Substitutions in a nanobody against the mRNA interferase ChpB

The target is the mRNA interferase ChpB from Pediococcus.

Target sequence: MKKLTNGNKLYEQGDLVWINFSPTEGHEQRGRRPALVFSIADTQKIDGVMLVLPITSTKNYRSLSIKINTPDVYGKVLVDQVKTIDPSSEERDVEYIGTCPNDVFDAVDDLFDQLIHK

Starting nanobody sequence: QVQLVESGGGSVQAGGSLRLSCAASGNTFSIVSMGWFRQAPGKEREGVAALIIPIGKTYYADSVKGRFTVSLDNAKNTVYLQMNSLKPEDTALYYCAAATNGIFLPKNGGDDDDYWGQGTQVTVSA

All structures here are computed, and every effect on binding comes from a calculated interface score rather than a measurement.

The first variant, Thr100Glu in the nanobody's CDR3, is predicted to bind far worse than the starting design, which remains the template. Thr100 only grazes target Tyr61, and with glutamate the complex cannot be modelled reliably. So slight a contact does not explain so large a loss.

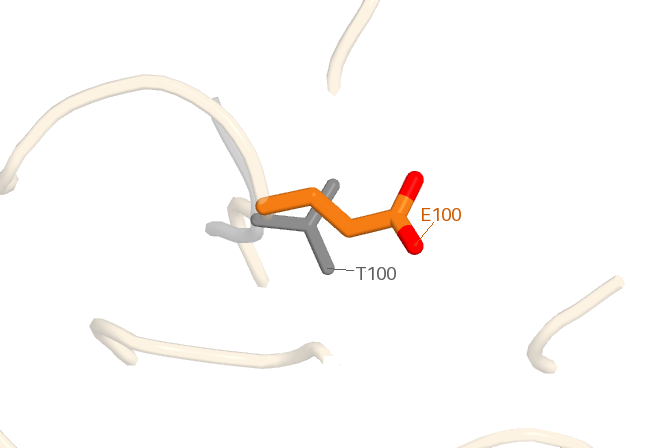
Thr100Glu, with no target residue near enough to draw; close-ups show the old side chain in gray, the new one in orange and target residues in blue. Only one of the repeated predictions is pictured each time, with dashes for its possible hydrogen bonds; a bond that most other predictions lack is treated as absent in the text.

Gly102Ala, also in CDR3, is computed to be strongly unfavorable. The glycine makes a main-chain hydrogen bond with the backbone of target Arg62, while the alanine variant has no dependable binding mode. A nonpolar methyl group may be a poor match for these polar surroundings.

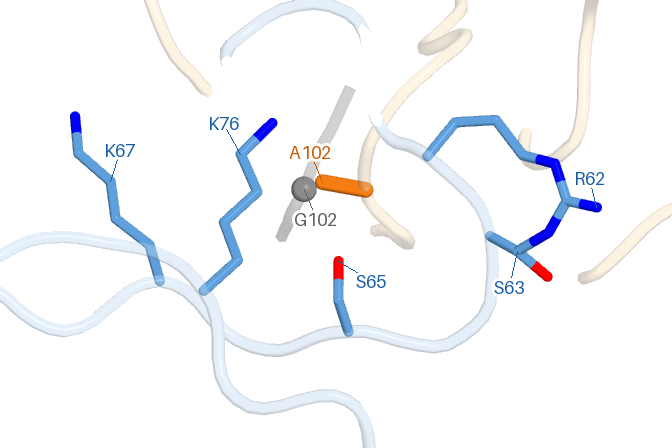
Gly102Ala with target Arg62, Ser63, Ser65, Lys67 and Lys76.

Next along the loop, Ile103Leu is far inferior by the score. Ile103 rests against target Ile66 and pairs its backbone with those of target Ser65 and Lys67, much like an added β-strand. Leucine leaves the docking uncertain, which suggests that isoleucine's β-branched shape and preference for extended backbone matter here.

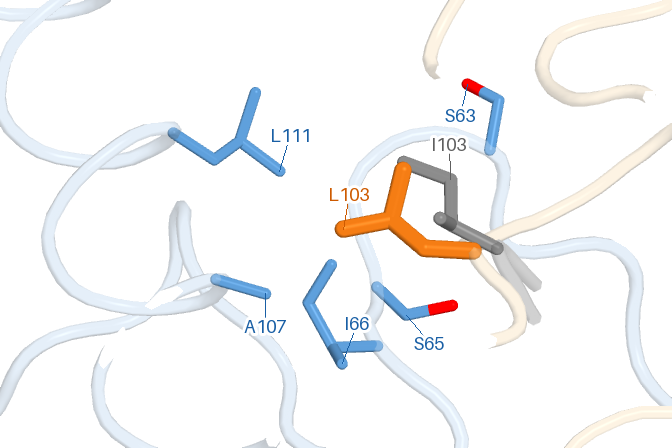
Ile103Leu, overlaid on the template's pose, with target Ser65, Ile66, Ala107 and Leu111.

Ile55Glu/Asp111Glu is predicted to bind much worse. In the template, CDR2 Ile55 lies against target Asp110, Leu111 and Gln114, and CDR3 Asp111 forms a salt bridge with target Lys67. No trustworthy complex emerges for the variant. Repulsion between Glu55 and target Asp110 is plausible, but the effects of the two substitutions cannot be separated.

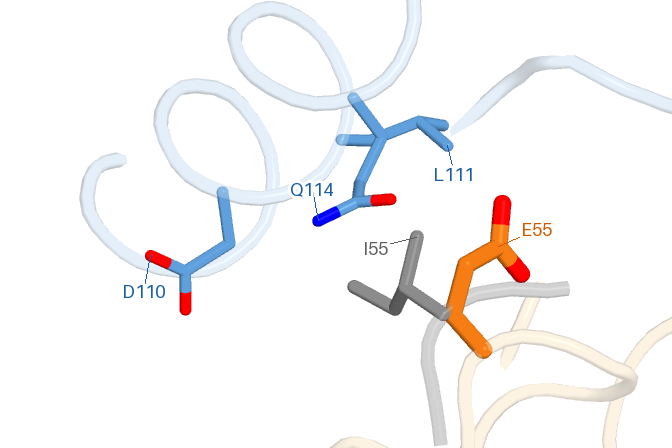
Ile55Glu, overlaid on the template's pose, with target Asp110, Leu111 and Gln114.

Ile55Arg is predicted to bind better and becomes the template. Arginine keeps the contact with target Gln114 and forms salt bridges with target Asp110 and Asp113, so a long, positive side chain appears to suit this acidic helix. Its neighbors adjust: binder Lys57 and Tyr59 shift their salt bridge and hydrogen bond from target Asp110 to Asp106, and binder Val32 loses contact with target Ser63.

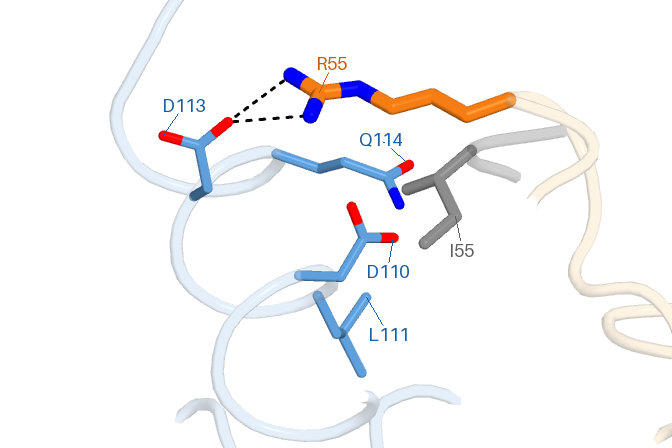
Ile55Arg with target Asp110, Leu111, Asp113 and Gln114.

Against this new template, Tyr59His/Asp113Ser is far inferior by the score. Tyr59 in CDR2 lies against target Asp106 and Ala107 and hydrogen bonds to both, while the binder's Asp113 in CDR3 pairs with target Lys67. The variant cannot be placed with confidence, and either substitution could be responsible.

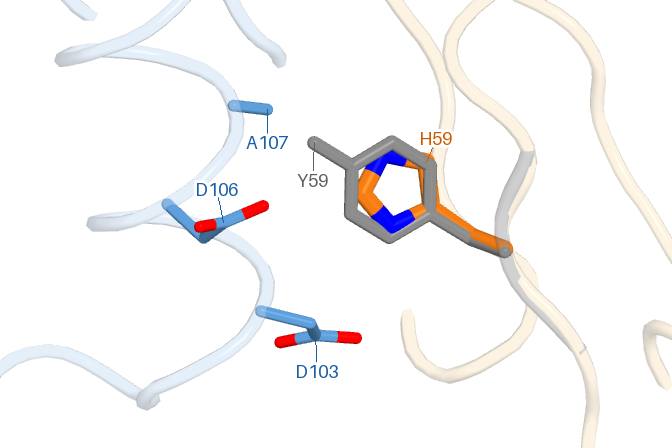
Tyr59His, overlaid on the template's pose, with target Asp103, Asp106 and Ala107.

In CDR3, Asn101Val is computed to be highly unfavorable. Asparagine hydrogen bonds to target Lys76 and to the backbone of target Lys59 and Arg62, besides touching target Tyr61. Valine keeps only the tyrosine contact, and the salt bridge from binder Asp113 to target Lys67 also disappears. Packing alone apparently cannot replace the amide's hydrogen bonds.

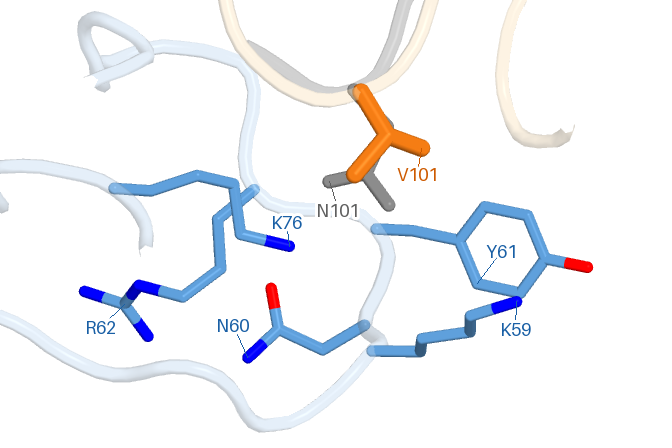
Asn101Val with target Lys59, Asn60, Tyr61, Arg62 and Lys76.

With Ile103Pro, predicted binding is far worse. The model gives no reliable arrangement in place of isoleucine's contacts with target Ser65, Ile66 and Lys67. Proline has no backbone NH to donate and restricts the main chain, so it probably disrupts the strand-like pairing.

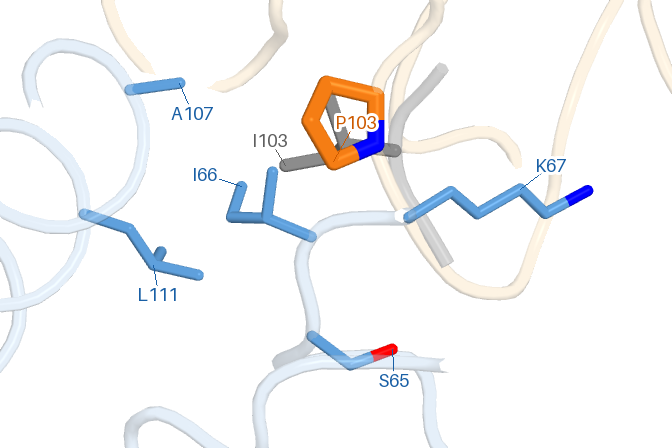
Ile103Pro, overlaid on the template's pose, with target Ser65, Ile66 and Lys67.

The score rates Leu105Tyr as greatly inferior. This CDR3 leucine nestles against Asp103, Val104 and Ala107 on the target helix. The variant's contacts are uncertain, but a larger, rigid ring may not fit where the aliphatic side chain does.

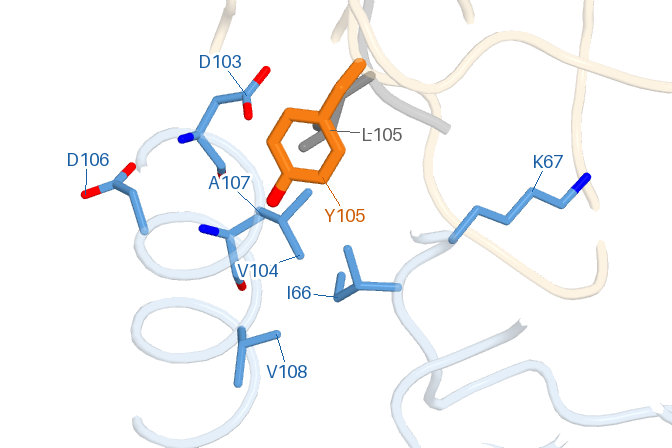
Leu105Tyr, overlaid on the template's pose, with target Ile66, Asp103, Val104 and Ala107.

Gly102Val/Asn108Asp is computed to be very unfavorable. In this template Gly102 only brushes target Arg62, Ser63, Ser65, Lys67 and Lys76, and binder Asn108 hydrogen bonds to the backbone of target Asn69. The variant yields no convincing complex. Valine, like alanine, brings a nonpolar group to a polar site, though the aspartate may also contribute.

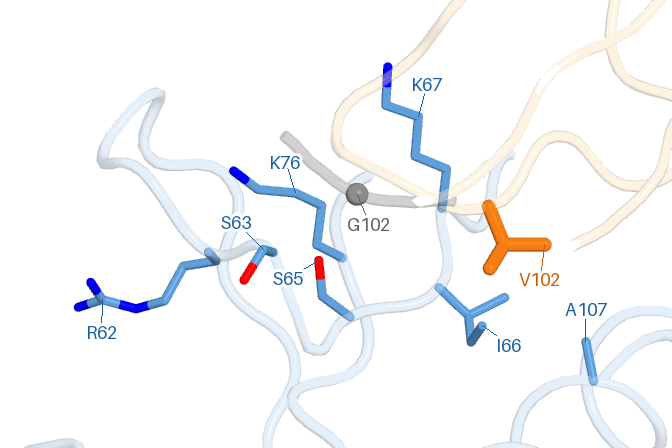
Gly102Val, overlaid on the template's pose, with target Arg62, Ser63, Ser65, Lys67 and Lys76.

Back in CDR2, Lys57Ile is predicted to bind far worse. Lysine forms a salt bridge with target Asp106 and lies along target Asp110, whereas the isoleucine variant has no well-defined placement. Removing a positive charge from between two carboxylates is the likely cost.

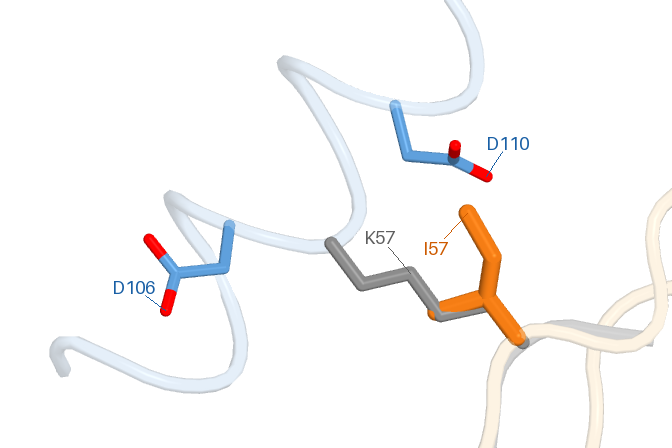
Lys57Ile with target Asp106 and Asp110.

Tyr59Arg comes out far inferior by the score. It removes the tyrosine that packs and hydrogen bonds at target Asp106 and Ala107, and the arginine's contacts cannot be assigned reliably. Positive charge does not seem to help everywhere along the acidic helix, and this spot may need the phenol ring.

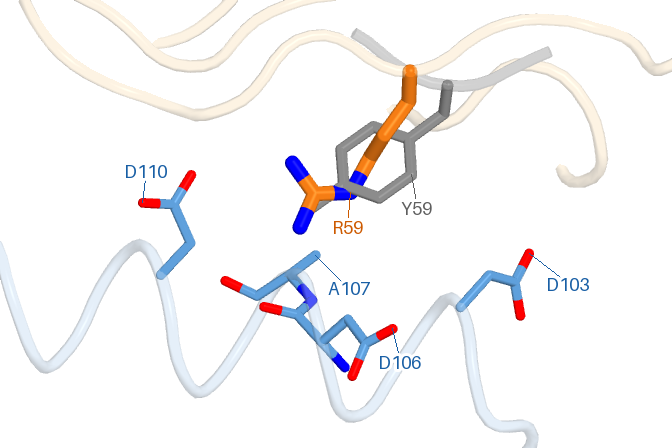
Tyr59Arg with target Asp103, Asp106, Ala107 and Asp110.

The CDR3 pair Lys107Glu/Asn108Ser is computed to be favorable, and both join Arg55 in the template. Lys107 scarcely reaches target Asp103, while Glu107 settles against target Pro101, despite bringing a like charge near that aspartate. Ser108 uses its backbone to hydrogen bond to target Asn69, the asparagine's former partner, and also packs against target Lys67. Closer packing may outweigh the repulsion, but neither substitution can be credited alone.

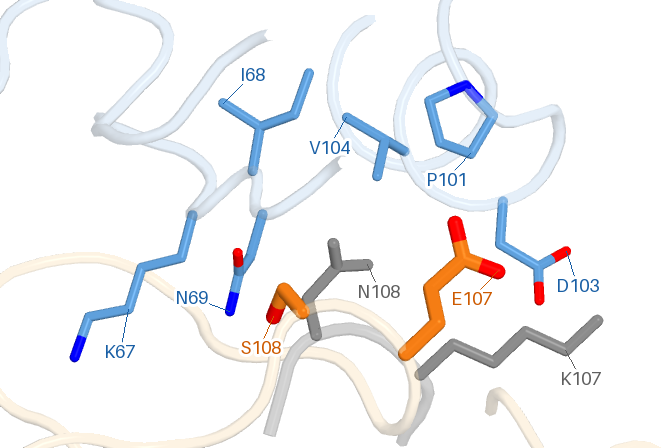
Lys107Glu/Asn108Ser with target Lys67, Asn69, Pro101 and Asp103.

Ser108Tyr is predicted to bind worse, so serine stays. Tyrosine touches target Lys67 and Asn69 and gains a hydrogen bond to target Tyr74. However, the backbone hydrogen bond to target Asn69 is lost, as is the one between binder Gly102 and target Arg62. The bulky ring may win its contacts at the expense of the loop's overall fit.

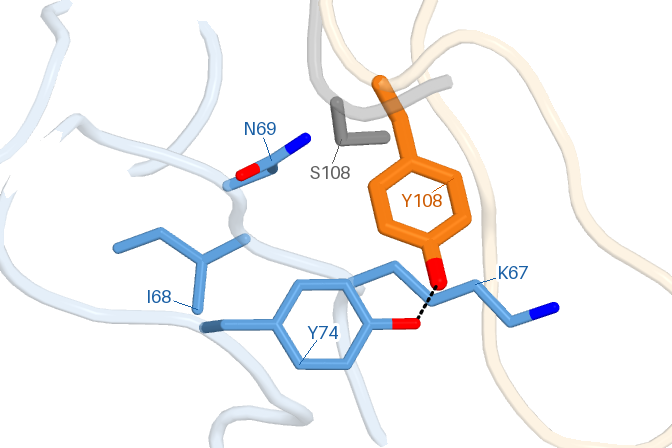
Ser108Tyr with target Lys67, Ile68, Asn69 and Tyr74.

Gly102Ser is superior by the score and is carried forward. In place of glycine's backbone bond to target Arg62, serine hydrogen bonds to both the backbone and side chain of target Ser65 and rests against target Lys67. Binder Ser30 and Thr100 now make backbone hydrogen bonds to target Arg62. Binder Asn101 also packs against that arginine, while giving up its bonds to target Lys59, Asn60 and Lys76. The contrast with alanine suggests that the hydroxyl makes a side chain worthwhile here, although alanine is tested on an earlier template.

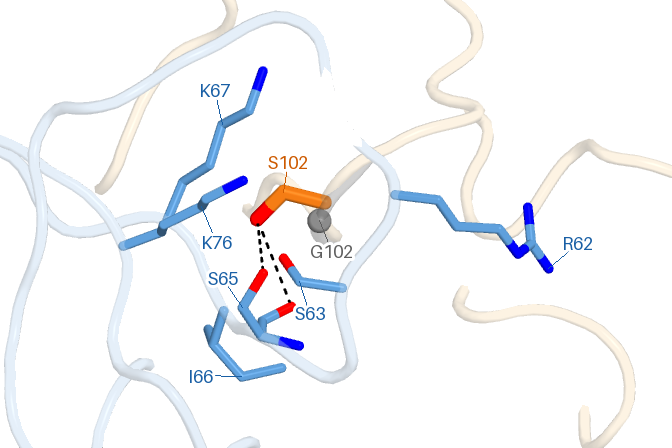
Gly102Ser with target Arg62, Ser63, Ser65, Lys67 and Lys76.

The best design overall is Ile55Arg/Gly102Ser/Lys107Glu/Asn108Ser. It is predicted to bind far better than the starting nanobody, and its interface is modelled with confidence.

Final sequence: QVQLVESGGGSVQAGGSLRLSCAASGNTFSIVSMGWFRQAPGKEREGVAALIIPRGKTYYADSVKGRFTVSLDNAKNTVYLQMNSLKPEDTALYYCAAATNSIFLPESGGDDDDYWGQGTQVTVSA

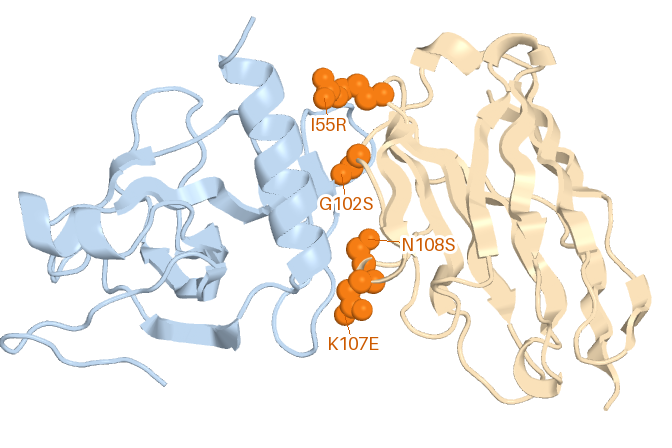
The final complex, with the target in pale blue, the binder in pale orange and the side chains that differ from the start as orange spheres.

The predictions favor a binder whose CDR3 pairs with the target strand from Ser65 to Lys67. On the binder, that means β-branched Ile103 for the pairing, aliphatic Leu105 against the adjoining helix, a hydrogen-bonding amide at 101 and a small hydroxyl side chain at 102. Serine at 108 is favored together with glutamate at 107. Binder Asp111 and Asp114 form salt bridges with target Lys67, and binder Asp112 with target Lys59, though no variant isolates their contributions.

Against the target's acidic helix, the predictions favor long, positive side chains at binder positions 55 and 57, with tyrosine at 59. In the final model Lys57 bridges target Asp106 and Asp110, while Arg55 retains only its contact with target Gln114, so the exact charge pairings are tentative. The binder substitutions to avoid, by these predictions, are nonpolar residues at 57, 101 or 102, leucine or proline at 103, tyrosine at 105 or 108, arginine at 59 and glutamate at 100.